User: What surface does this minibinder cover on its target, a putative peptidoglycan-binding domain-containing protein from Bacillota?

Target: MTYIVQPGDTLYLIAQQFNTTVDAIVALNSQITNPNLIFPGQLINIPGPASFCPLLHQGDRGPGVTRLQQLLSFAGFNPGPIDGIFGPRTQSALNAFQFSQKELERTGVADPETWSALGAACQPRSEVVTYVIRPSDTLFIIAIRYNVTVESLLRINPLITDPNFLRVGQAINIPPNA

Starting binder: MVRLVYAYKSPDYSSAIYVVDVDGEEFTGTATFEGPKTREEFRRALEEFIRSDPRFNGDLEASNYRIR

Predicted starting complex, target first:
């Protein structure tokens, strides 16, 4: 994606914001000859994340927190508002989820094992994969798990005539996201 | 025959993911309703929503299902 440098930005802070590295940003931006010298209004290209499952703790904000809250809610653990703000209610839901999973440490953070236990696909994919519809699936939840959009799911599955009514056992395609 | 097997509800009971068995095949669907509801209002709204679906030919069996 293209990003417009804001006052007070550094490549380090921008890399942190987009869950990437300074080296990865520099590799996409040959115009950056000094990583310590960027200017407000400058256009830079941001690489996609290495993982869609960031390490998250209380106090964090953003789309990763929204996804965590949605997955916790589907798993039956109420995170409070689905607002992208990792507050005390999201912390309590995460703790309860980790306690319910005997193989998980109660770290209180969204770590790789926790994301996996929530059913999240964390790695970018360049290929289509097949998914078989299970009871209580919706295109919305499938999109969250695979980090794709409902629109992209519908686009690659023209045989889905009603997005709100799916046959259990139906095979659908999941589009790439890399 | 349509049998309601399962429902997930939103916290304010204004929406549902439901599972029905239609002649031995299971389907998962979604429904939305006006405003927040009580649990009993949700149950009635969901059953009415399913009964009104023109794809179903027969009575809805809804005496034994779970709401989460």
């Amino acid at each position: 994606m293209t990003y417009i440098v804001q006052p007070g930005d550094t490549l380090y802070l921008i890399a942190q914001q987009f869950n990437t590295t300074v080296d990865a940003i520099v590799a996409l931006n040959s115009q950056i000859t000094n990583p310590n010298l960027i200017f407000p209004g400058q256009l830079i290209n941001i690489p996609g994340p290495a993982s869609f499952c960031p390490l998250l703790h209380q106090g964090d904000r953003g789309p990763g927190v929204t996804r965590l809250q949605q997955l916790l809610s589907f798993a039956g653990f109420n995170p409070g508002p689905i607002d992208g703000i990792f507050g005390p209610r999201t912390q309590s839901a995460l703790n309860a989820f980790q306690f319910s999973q005997k193989e998980l440490e109660r770290t209180g953070v969204a770590d790789p094992e926790t994301w996996s236990a929530l059913g999240a696909a964390c790695q970018p994919r360049s290929e289509v994969v097949t998914y078989v519809i299970r009871p209580s699936d919706t295109l919305f939840i499938i999109a969250i798990r695979y980090n794709v959009t409902v629109e992209s799911l519908l686009r690659i599955n023209p045989l889905i005539t009603d997005p709100n009514f799916l046959r259990v056992g139906q095979a659908i395609n999941i589009p790439p996201n890399a | 025959m349509v049998r309601l097997v399962y429902a997930y509800k939103s916290p304010d009971y204004s929406s549902a993911i439901y599972v029905v068995d239609v002649d031995g095949e299971e389907f998962t669907g979604t429904a939305t309703f006006e405003g927040p509801k009580t649990r009993e209002e949700f149950r009635r709204a969901l059953e009415e929503f399913i009964r009104s679906d023109p794809r179903f030919n027969g009575d809805l069996e809804a005496s034994n299902y779970r709401i989460r």

Model: Mainly two stretches of the target, Pro135 to Thr138 and Asp162 to Val168. The binder's second strand lies against the first stretch, its third strand pairs backbone to backbone with the other, and several of its side chains gather around target Phe165. All structures and binding effects here are computed, not measured.

User: What does Y8R+L60V+E61D do to the binder?

Model: This design is predicted to bind better and becomes the current lead. On the first strand, Tyr8 only grazes target Phe74, whereas Arg8 rests against it and hydrogen-bonds to its backbone. That plausibly explains the gain, though the loop mutations at 60 and 61, which make no lasting target contact, may contribute.

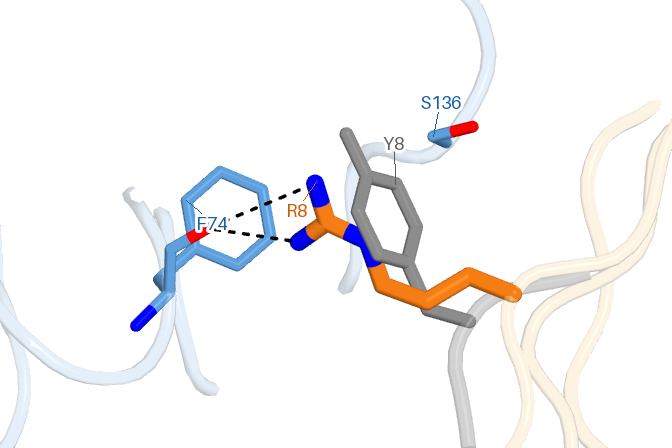
Y8R beside target Phe74 and Ser136, with the old side chain gray, the new one orange and target residues blue. The close-ups each come from a single predicted structure, whose polar contacts are dashed; the text counts only contacts that most of the models share.

User: Starting from that lead, what about Y18F+R68K?

Model: It is predicted to bind worse. Tyr18, on the second strand, sits against target Phe165, and without its hydroxyl the ring hardly reaches that residue. Position 68 stays off the target, so looser packing is the likelier cause.

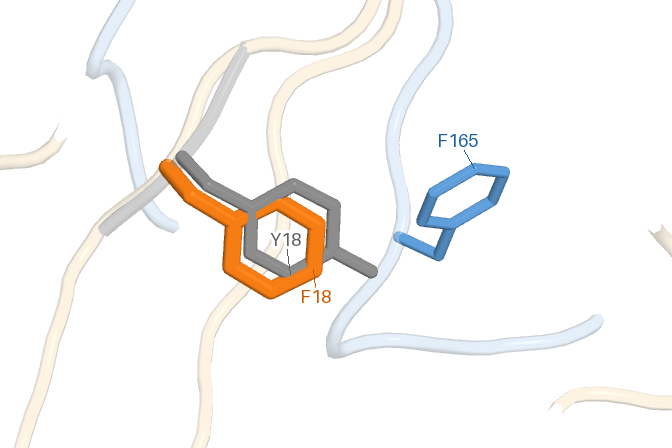
Y18F next to target Phe165.

User: And I17T+Y18P+E26N?

Model: This one is predicted to bind far worse, with no reliable placement on the target. In the lead, Ile17 touches target Ser136 and Thr138, Tyr18 meets Phe165, and Glu26 pairs with Val168. Proline lacks a backbone NH and may disrupt the second strand, but the mutations cannot be judged separately.

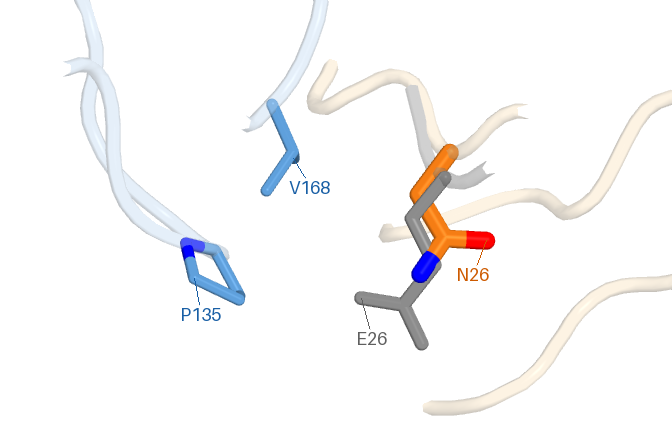
E26N near target Pro135 and Val168.

User: How does Y6H+E26Y fare?

Model: Predicted binding is far worse. Tyr6 originally brushes target Ser136, while Glu26 lies against Val168 and shares backbone hydrogen bonding with it. The new complex is too uncertain to show what either replacement ring does.

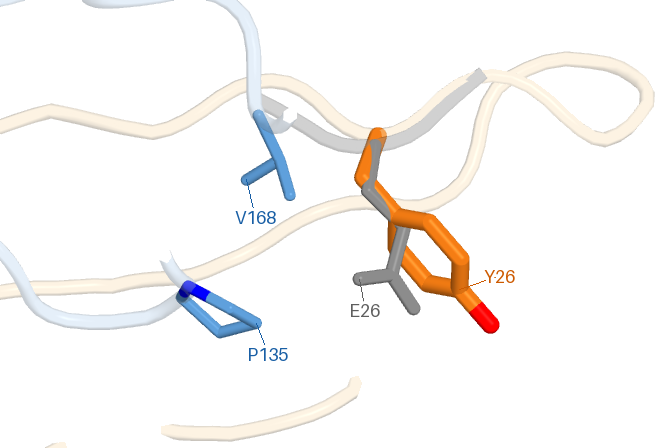
E26Y overlaid on the lead's pose, with target Pro135 and Val168.

User: What happens with V20A+E26V+F27V?

Model: The design is predicted to bind much worse, and its position on the target is unresolved. Besides changing Glu26, it shrinks Val20, which touches target Phe165, and Phe27, which spans Phe165, Leu166 and Arg167. Smaller side chains probably leave that patch poorly covered.

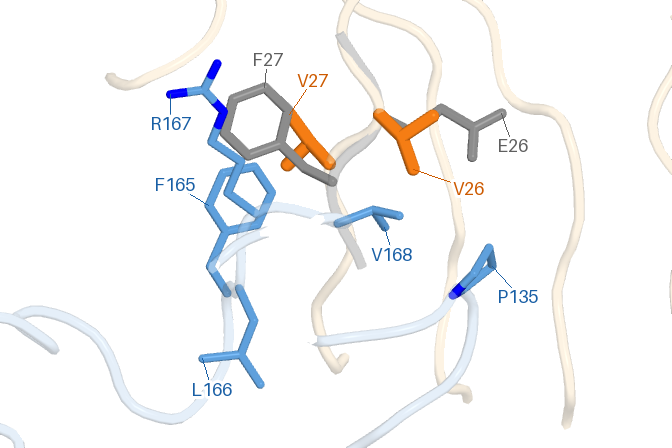
E26V+F27V overlaid on the lead's pose, by target Pro135 and Phe165 through Val168.

User: What about R8Y+V19T+T30S?

Model: It too is predicted to bind far worse, without a dependable bound arrangement. It removes the arginine that bonds to target Phe74, makes the residue facing Pro135 more polar, and trims a methyl from Thr30, which touches target Thr138 and hydrogen-bonds to Asn164. Any of these could matter.

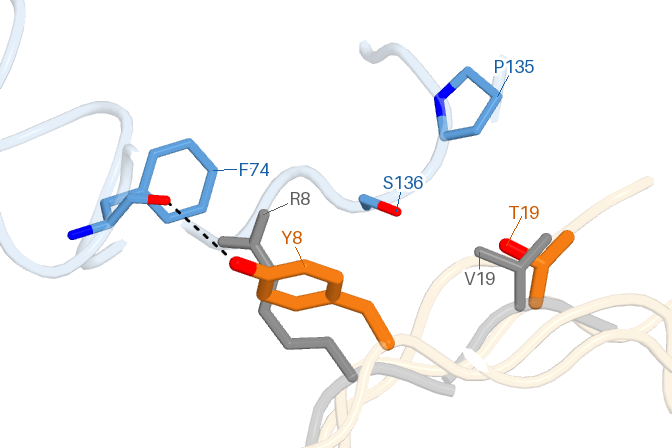
R8Y+V19T with target Phe74, Pro135 and Ser136.

User: And I50L+R66E?

Model: This pair is predicted to bind better and is carried forward. Neither position 50 in the helix nor position 66 in a loop keeps contact with the target, before or after. Internal packing or overall charge may be involved, but the contacts do not explain the gain.

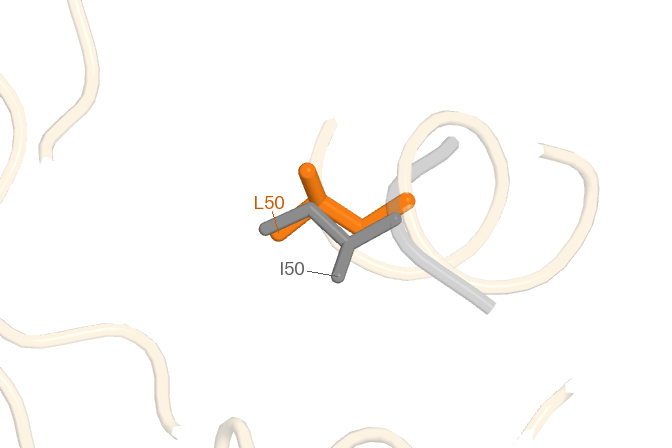
I50L, with no target residue near enough to draw.

User: What does Y6F+V19T do?

Model: It makes predicted binding far worse. In the current lead, Tyr6 hydrogen-bonds to target Ser136, which Phe6, lacking the hydroxyl, merely brushes. Val19 nestles against target Pro135, while Thr19 only skims Pro135 and Ser136. A polar group may suit the nonpolar proline ring poorly, though the lost bond could also count.

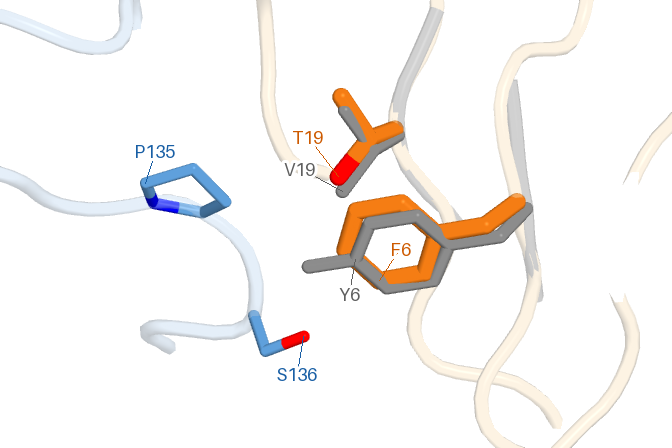
Y6F+V19T beside target Pro135 and Ser136.

User: How about E26F+R55M?

Model: The result is predicted to bind worse. Phe26 preserves the backbone pairing and packing with target Val168. In a binder loop, Met55 still touches target Phe165 but cannot form Arg55's salt bridge to Asp162, which suggests that the missing charge pair is the cost.

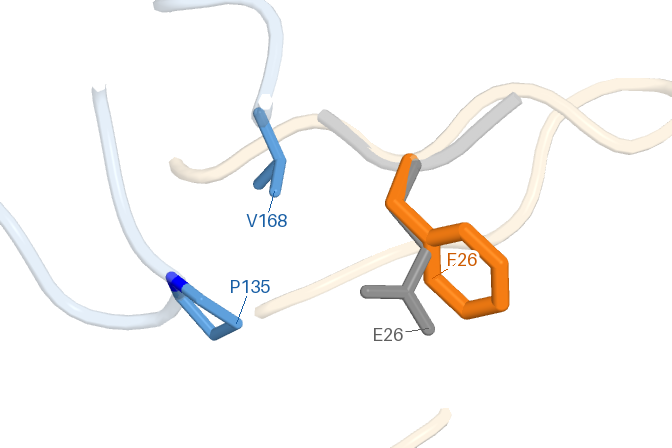
E26F near target Pro135 and Val168.

User: What comes of F27M+R55A?

Model: Binding is predicted to be far worse, and no trustworthy complex emerges. Phe27 and Arg55 both border target Phe165 in the lead. Trading a flat ring for a flexible chain, while removing the partner of target Asp162, probably weakens that whole cluster.

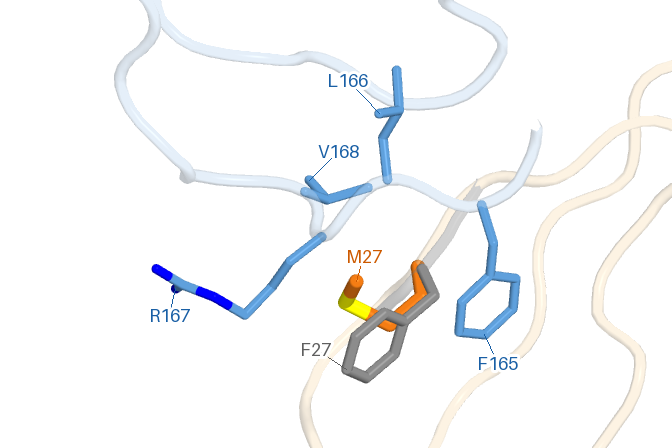
F27M overlaid on the lead's pose, with target Phe165 through Val168.

User: And R8Y+R68V?

Model: This design is predicted to bind much worse. Tyr8 settles against target Ser136, giving up Arg8's packing and hydrogen bond at Phe74, while position 68 remains out of contact. Together with the earlier gain from the design containing Y8R, this points to arginine's reach and hydrogen-bond donors, although no design changes it alone.

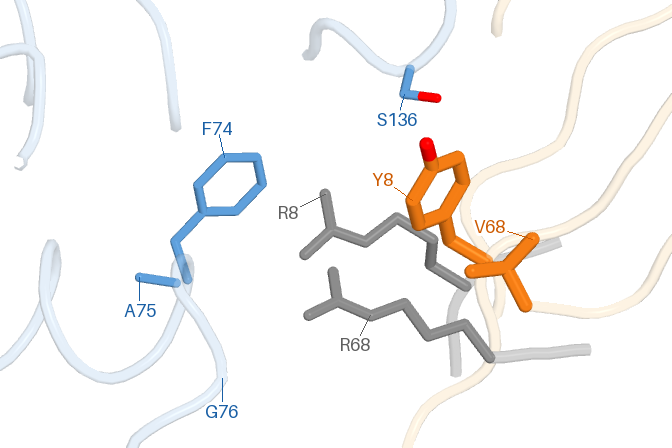
R8Y+R68V, with target Phe74, Ala75, Gly76 and Ser136.

User: What about V5K+Y65W?

Model: It is predicted to bind better and takes over as the current lead. Neither position 5 on the first strand nor position 65 in a loop engages the target steadily in either form, so the contacts offer no explanation. Tyr6 even loses its hydrogen bond to target Ser136, suggesting that this bond is dispensable.

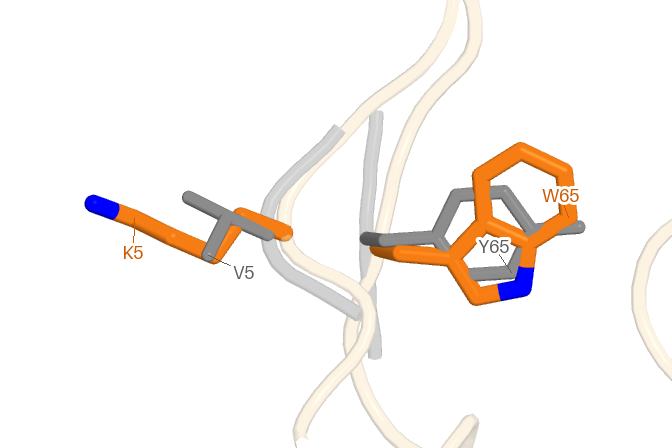
V5K+Y65W, with no target residue close enough to show.

User: How does T28M+T30L+F56L do?

Model: Far worse binding is predicted, with no clear docking position. On the lead's third strand, Thr28 hydrogen-bonds to the backbone of target Ser136 and Asp137, and Thr30 bonds to Asn164. Methionine and leucine have no hydroxyl for those roles, and F56L also removes a ring from beside target Phe165. These losses may add up.

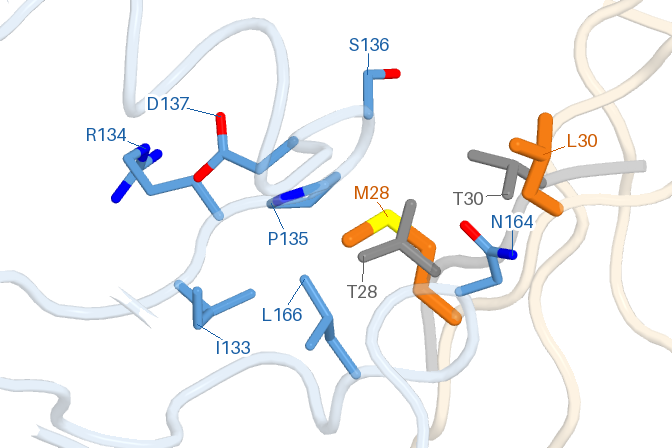
T28M+T30L among target Ile133 through Asp137, Asn164 and Leu166.

User: And E25A+F56N?

Model: The pair is predicted to bind far worse, leaving the bound structure uncertain. Alanine cannot keep Glu25's salt bridge to target Arg167, and polar asparagine is probably a poor substitute for the loop residue Phe56 against Phe165. Their separate effects are unknown.

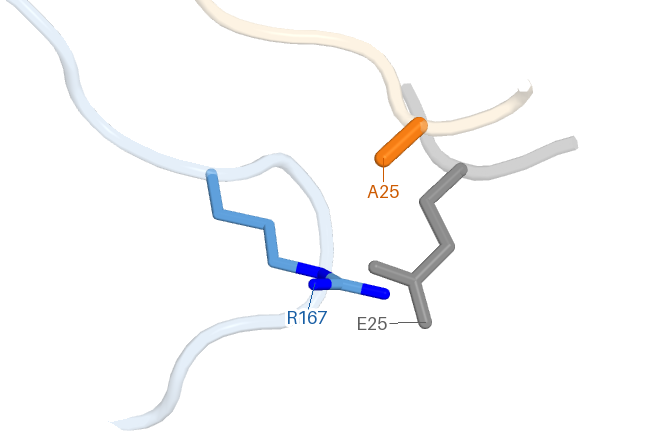
E25A beside target Arg167.

User: What happens with R8K+V19W+R55F?

Model: This design is predicted to bind much worse and cannot be placed reliably. Lysine may not reproduce Arg8's bond to target Phe74, tryptophan may crowd Pro135 where Val19 fits, and phenylalanine lacks Arg55's charge for Asp162.

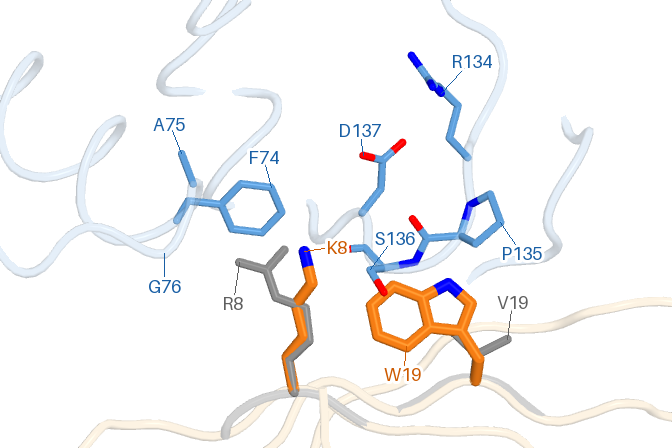
R8K+V19W overlaid on the lead's pose, near target Phe74 through Gly76 and Arg134 through Asp137.

User: Which design is best overall?

Model: The one carrying V5K+Y8R+I50L+L60V+E61D+Y65W+R66E. It is predicted to bind far better than the start, and its interface is modelled with confidence. Of its new residues, only Arg8 steadily contacts the target.

Final binder: MVRLKYARKSPDYSSAIYVVDVDGEEFTGTATFEGPKTREEFRRALEEFLRSDPRFNGDVDASNWEIR

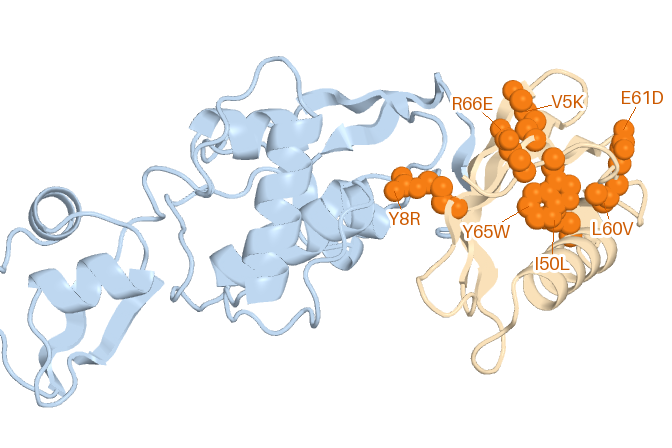
The final complex, with the target pale blue, the binder pale orange and side chains that differ from the start as orange spheres.

User: What does this target want from a binder?

Model: The predictions favor a strand whose backbone at binder positions 26, 28 and 30 pairs with target Val168, Leu166 and Asn164, with threonines at 28 and 30 adding side-chain hydrogen bonds. They favor surrounding target Phe165 with aromatic and nonpolar groups, here Tyr18, Val20, Phe27 and Phe56, flanked by complementary charges: Glu25 for target Arg167 and Arg55 for target Asp162. Along the target loop from Pro135 to Thr138, they favor the branched, nonpolar Ile17 and Val19, and at target Phe74, a long hydrogen-bond donor, Arg8.

Because the mutations come in groups, these individual preferences are inferences. On that basis, avoid proline in the second strand, smaller or more polar side chains around target Phe165, polar or bulky residues at binder position 19, and replacements that strip away the threonine hydroxyls or either salt bridge.